# Nanobody interface with a YozE SAM-like domain-containing protein

The target is a YozE SAM-like domain-containing protein from Alphaproteobacteria.

Target sequence: MKKDEAEEAVRFFCTKWAEERGLPHQPDDPSFSDFYSWLQKKSPGHLRFRTTTSVRDDVERWFISEFKQGWRY

Starting nanobody, numbered sequentially: QVQLQESGGGLVQAGGSLRLSCAGSGRTSSIYRMAWFRQAPGKEREFVSSIRWGDGKTVYRDSVKGRFTIARDNAANAVYLQMNSLKPEDTAVYYCAAGSNGLIASYWGQGTQVTVSS

The two are predicted to dock like this:
């Protein structure tokens, strides 16, 4: 899939994951490792995209962005 | 605090069209993007399309690009998904999702069934 499609999906999945874990709306230190493992199991198709960095690094950047600032595009 | 209700699903023959609607209620002033996802039986939920409130920027899954159109109606706090040239592989439960500004929250609807027969 395209990277911009994957970004959209991953950002929505961040909050779905947080809800499943019973995390507060603004958690202090959400575990990226747990999220990434959860996403690999729940929706591996959204991790199959071409990127110049790495898939894991891109997803981590989106995860950090989603939990620190929310999405403001 | 935000409730989403999808409608417009149904049974349609291949090549046909459907229009899905998603209405938001409750504390909707913080919503700044909405999306459609879909899930077929035994498959993972997959991204279909999204639209951003501020600039209207849209993103589409490649397999639906040119066939599906996402649009918003700010007056009604609603989004639509116009689905044309439907194929049997489009058969799924379609879910509406909304992203909130300033809070780590997303809201998901209950889903509406779309069935495309050959």
């Amino acid at each position: 899939m395209k990277k911009d499609e994957a970004e959209e999906a991953v950002r929505f999945f961040c909050t779905k994951w947080a809800e499943e874990r019973g995390l507060p709306h603004q958690p202090d230190d959400p575990s990226f490792s747990d999220f990434y493992s959860w996403l690999q199991k729940k929706s591996p198709g959204h991790l199959r995209f071409r990127t110049t960095t790495s898939v894991r690094d891109d997803v981590e950047r989106w995860f950090i962005s989603e939990f620190k600032q929310g999405w403001r595009y | 605090q935000v409730q989403l209700q999808e409608s417009g699903g149904g049974l349609v023959q291949a090549g046909g069209s459907l229009r899905l609607s998603c209405a938001g209620s409750g504390r909707t002033s913080s919503i700044y993007r909405m999306a459609w996802f879909r899930q077929a039986p035994g498959k993972e939920r997959e991204f279909v399309s999204s639209i951003r409130w501020g600039d209207g920027k849209t993103v589409y899954r490649d397999s639906v690009k040119g066939r599906f159109t996402i649009a918003r109606d700010n007056a009604a706090n609603a989004v639509y998904l116009q689905m044309n040239s439907l194929k049997p592989e489009d058969t799924a439960v379609y879910y509406c999702a909304a992203g909130s500004n300033g809070l780590i929250a997303s809201y998901w609807g209950q889903g509406t069934q779309v069935t495309v027969s050959s």

All structures and binding effects here are computed predictions, not measurements.

## CDR3 and the target's F12 and H25

The first mutant carries N101R and L103T, and predicted binding improves relative to the starting design. In the binder's CDR3, N101 only grazes the target's W71, and R101 finds no lasting partner. L103 makes no stable contact, whereas the smaller T103 rests against the target's H25. That contact may explain the gain, though neither mutation is tested alone. This mutant becomes the running best.

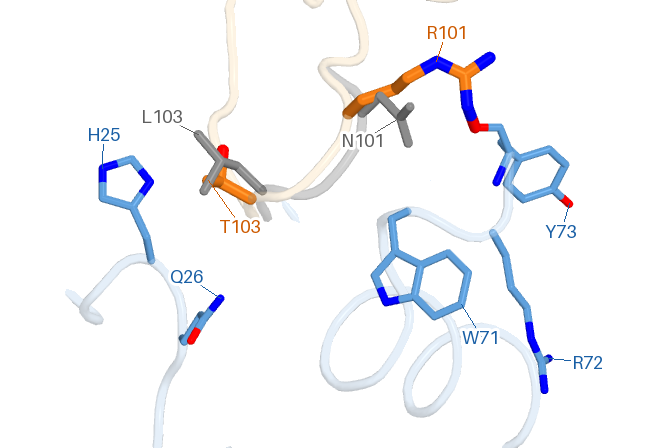
L103T and N101R near the target's H25, Q26 and W71, with old side chains in gray, new ones in orange and target residues in blue. Throughout, dashed lines are the polar contacts of just the one model drawn; the text counts only contacts that most of the models share.

Given A35W and S106Q, predicted binding drops sharply. In the running best, A35 of CDR1 sits against the target's F12, and S106 of CDR3 hydrogen-bonds to the target's T15. Larger side chains may crowd either site, but the mutant has no reliable modelled pose to show this. It is discarded.

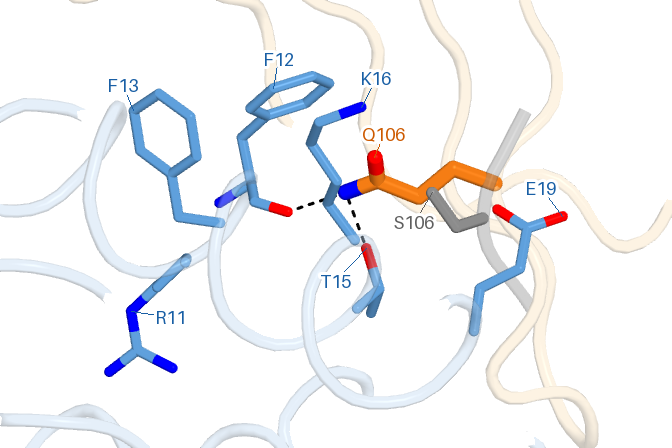
S106Q near the target's F12, T15, K16 and E19.

Together, Y32D, R52Q and I104Y leave predicted binding about as it is. The binder's positions 32 (CDR1) and 52 (CDR2) make at most glancing contacts before and after. Its I104 lies against the target's H25 and F67, with a backbone-to-backbone hydrogen bond to H25. Y104 keeps only F67, and T103 also loses H25. The contacts do not explain why these losses are tolerated, and the running best stands.

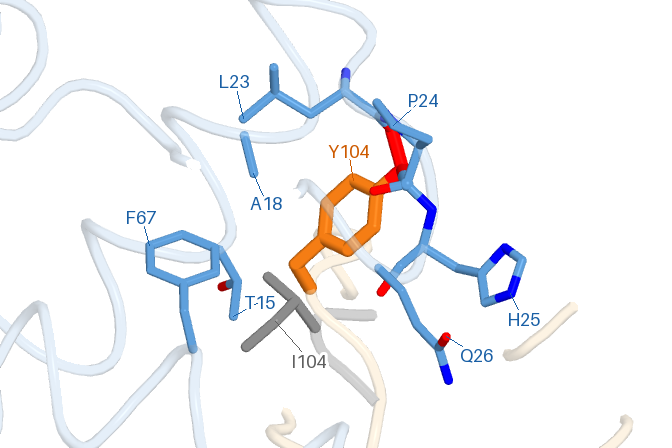
I104Y near the target's H25, Q26 and F67.

Introducing Y32S, A35S and I104H is predicted to lower binding greatly. The binder's Y32 merely brushes the target's E66, but A35 and I104 meet the target's F12 and F67. More polar side chains may suit those aromatic partners poorly, although no dependable pose emerges. Nothing is kept.

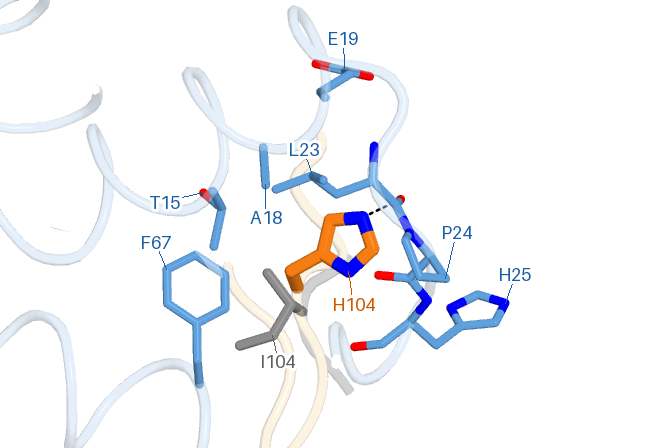
I104H near the target's T15, H25 and F67.

After S50D, G99D and S106N, the binder is expected to hold the target far more loosely than the running best does, and it cannot be placed with confidence. S50 in CDR2 hydrogen-bonds to the target's E8, which an aspartate would probably repel. D99 puts charge into CDR3 beside the target's nonpolar F12, and N106 replaces the serine bonded to the target's T15. Any of these could contribute, and all are dropped.

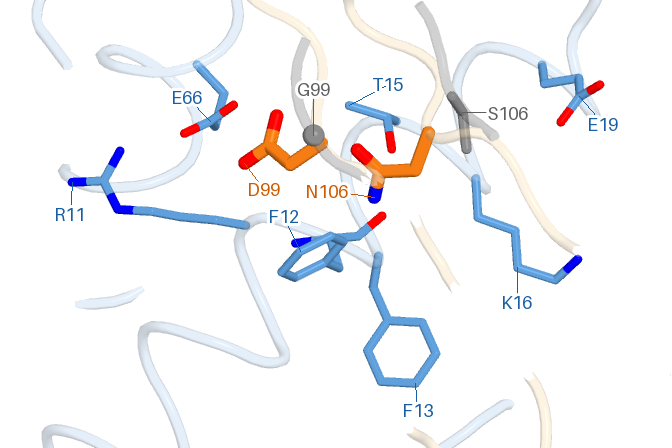
S106N and G99D, laid onto the earlier design's pose, near the target's F12, T15 and E19.

For R101F with A105Q, predicted binding is essentially unchanged. The binder's F101 reaches the target's Y73, and Q105 turns a faint contact with the target's H25 into a hydrogen bond. The binder's S106 gains contact with the target's E19 but loses its bond to T15, while T103 leaves H25. Gains and losses may cancel, and the running best stays.

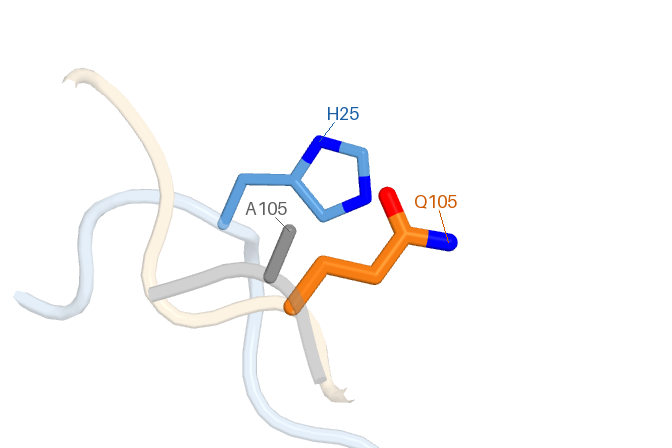
A105Q beside the target's H25.

Given G54D and I104M, predicted binding rises. Position 54 in CDR2 stays clear of the target. The binder's M104 retains the backbone bond to H25 and the packing with H25 and F67, and also reaches the target's C14, T15 and E66. The binder's S106 switches its hydrogen bond from T15 to E19, while the packing of T103 on H25 fades. Flexible, nonpolar methionine plausibly fills this site well, though its effect is not isolated. Both mutations enter the running best.

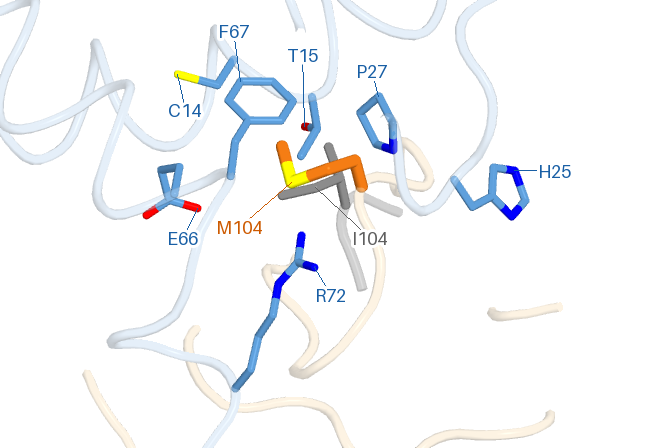
I104M among the target's C14, T15, H25, E66 and F67.

## Binder position 106 and the target's T15 and E19

Y32I and S106D greatly weaken predicted binding, leaving no credible pose. The binder's Y32 has no lasting contact in the running best, but S106 touches the target's T15 and hydrogen-bonds to its E19. An aspartate facing that glutamate is the likelier cause. The mutant is set aside.

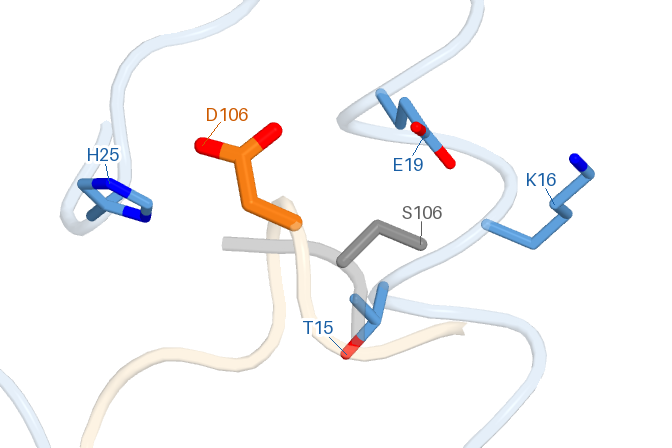
S106D near the target's T15, K16 and E19.

Introducing G102E and S106K is predicted to lower binding steeply. The CDR3 backbone bond from position 102 to the target's Q26 disappears. The binder's K106 leaves E19 for the target's F12 and a salt bridge with E66. The binder's R33 trades its own E66 bridge for one with E8, and M104 loses C14 and T15. The new salt bridges apparently fail to offset the disturbed loop, and neither mutation is kept.

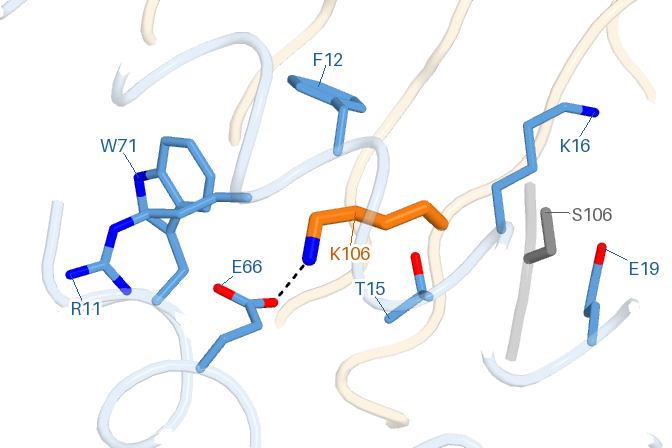
S106K near the target's F12, T15, E19 and E66.

## The target's E66, F67 and Q26

After R33Y and M104F, the modelled binder holds on far more loosely than the running best, with no trustworthy pose. R33 in CDR1 lies against the target's R11 and F12 and forms a salt bridge with E66, which tyrosine cannot do. The binder's F104 may also fit poorly, but the earlier tolerance of Y104 argues against blaming ring size alone. The running best is retained.

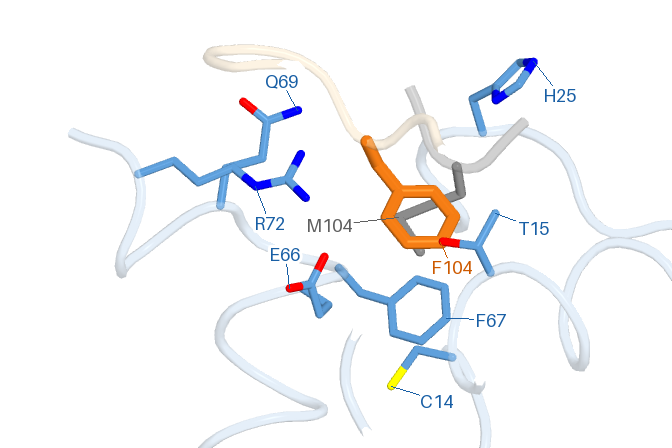
M104F near the target's C14, H25, E66 and F67.

For G102Q with M104Q, predicted binding is weakened relative to the running best. The binder's Q102 loses the backbone bond to the target's Q26. Its Q104 touches only Q26, giving up methionine's packing and the backbone bond to H25, while S106 shifts from the target's E19 back to T15. Glutamine is close to methionine in length, but its amide probably suits the F67 site less well. Both mutations are dropped.

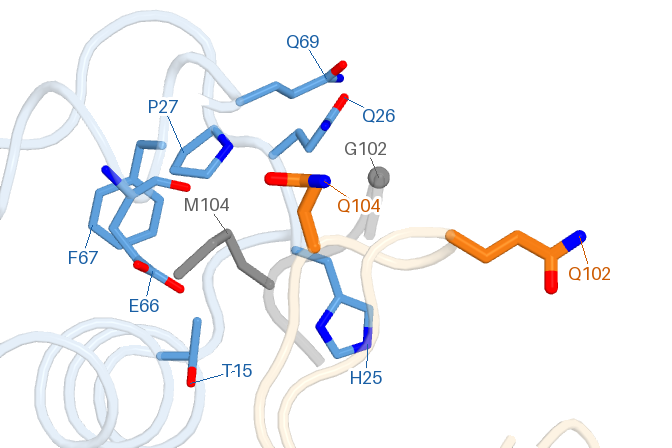
M104Q and G102Q near the target's H25, Q26 and F67.

## The target's acidic patch and the surroundings of F12

Given V59H and T103W, predicted binding falls a long way. V59 in CDR2 lies against the target's D4, E5 and E8, and H59 loses E5. The binder's W103 packs against the target's H25, and its R45 gains a backbone bond to S43. However, the backbone bonds from G102 to Q26 and from M104 to H25 both vanish, suggesting that CDR3 is dislodged. The mutant is not carried forward.

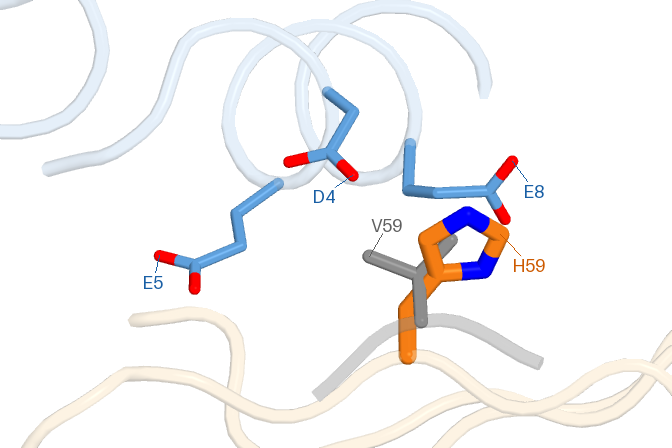
V59H beside the target's D4, E5 and E8.

R52N and S106T weaken predicted binding severely, and no pose is convincing. The binder's R52 has no stable partner, and glutamine was tolerated there, so suspicion falls on position 106. Threonine keeps the hydroxyl, but its extra methyl may not fit beside the target's T15 and E19. The running best is unchanged.

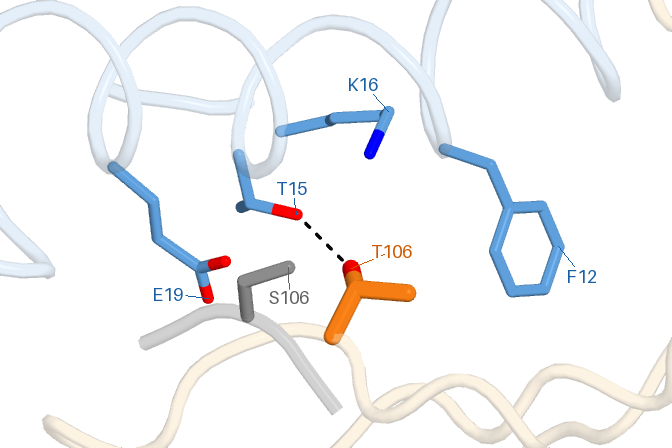
S106T near the target's T15, K16 and E19.

Introducing R33M and A98W is expected to lower binding greatly. The binder's M33 lacks the charge to pair with the target's E66, and W98 puts a large ring into CDR3 where alanine just grazes the target's F12. Without a reliable pose, lost charge and crowding both remain possible causes. Neither mutation is kept.

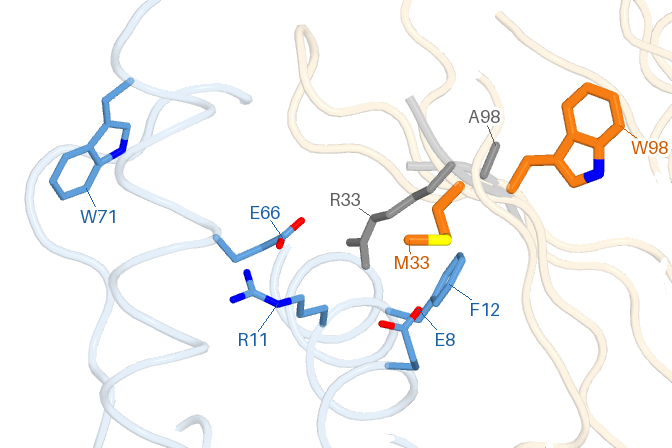
R33M and A98W near the target's E8, F12 and E66.

After V59H and G102W, the predicted hold on the target is much looser than that of the running best, and the pose is uncertain. Histidine again replaces the binder's valine against the target's D4, E5 and E8. Tryptophan replaces the glycine bonded to the target's Q26, where the loop may need glycine's backbone freedom. This mutant is also dropped.

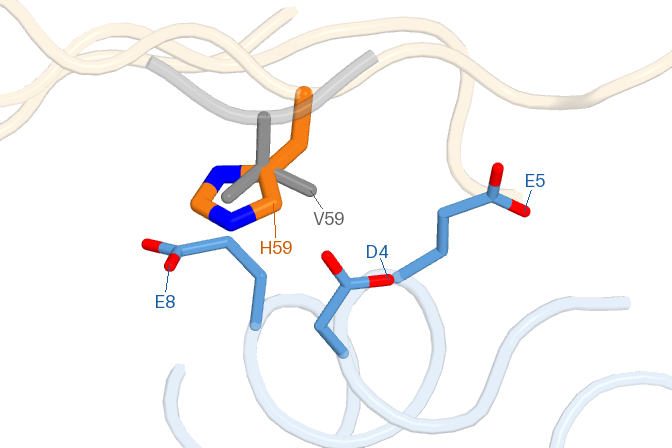
V59H next to the target's D4, E5 and E8.

For S29D, G99I and M104I, predicted binding improves relative to the running best. Position 29 in CDR1 stays off the target. The binder's G99 scarcely reaches the target's F12, whereas I99 packs against both R11 and F12. The restored I104 keeps the backbone bond to H25 and trades the target's C14 for A18 and P27. The binder's R33 adds a salt bridge to E8, while its F47 loses A9. Added nonpolar packing is a plausible cause, though no mutation is isolated. This becomes the running best.

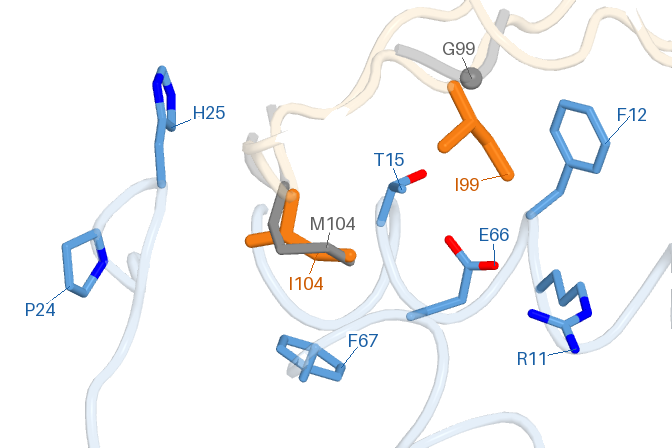
M104I and G99I near the target's R11, F12, H25 and F67.

Given S30G and K57R, predicted binding drops. Neither binder position, in CDR1 and CDR2 respectively, has a steady contact before or after. Elsewhere, the binder's R101 gains the target's Y73 and its A105 loses H25. The contacts offer no clear explanation, and the running best stays.

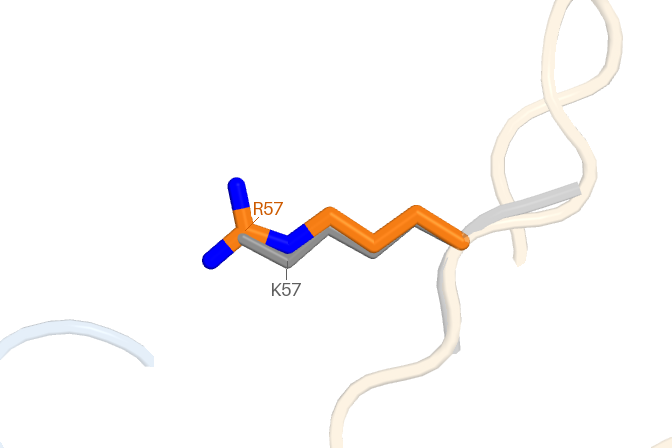
K57R, with no target residue close enough to be drawn.

## What the target wants from a binder

The best design overall carries S29D, G54D, G99I, N101R and L103T, with position 104 back at isoleucine. It is predicted to bind far better than the start, with moderate confidence in the modelled interface.

Final sequence: QVQLQESGGGLVQAGGSLRLSCAGSGRTDSIYRMAWFRQAPGKEREFVSSIRWDDGKTVYRDSVKGRFTIARDNAANAVYLQMNSLKPEDTAVYYCAAISRGTIASYWGQGTQVTVSS

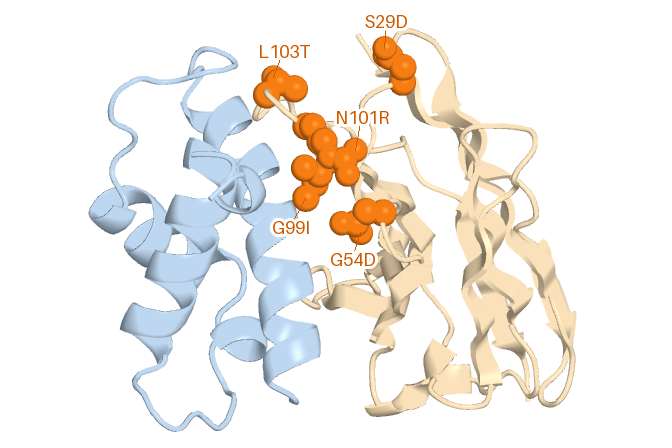
The final complex, with the target in pale blue, the binder in pale orange and side chains that differ from the start as orange spheres.

The predictions favor nonpolar cover for the target's F12, supplied by the binder's A35, F37, A97, I99 and W108. They also favor isoleucine or methionine at binder position 104, lying against the target's H25 and F67 with a backbone bond to H25. Around the target's acidic residues, they favor R33 bridging E8 and E66, S50 bonding to E8, and compact V59 against D4, E5 and E8. The binder's framework residues E44, F47 and D62 contact the target's S43, H46 and K2 respectively, but were never varied.

In CDR3, the predictions favor glycine at 102 for the backbone bond to the target's Q26, and serine at 106 beside T15 and E19. Every mutant replacing the binder's R33, A35, V59, G102 or S106 has lower predicted binding, though each carries other changes too. They argue against adding bulk at the small residues among these, removing the charge at 33, placing acids opposite the target's E8 or E19, and gaining side-chain contacts at the cost of CDR3's backbone bonds.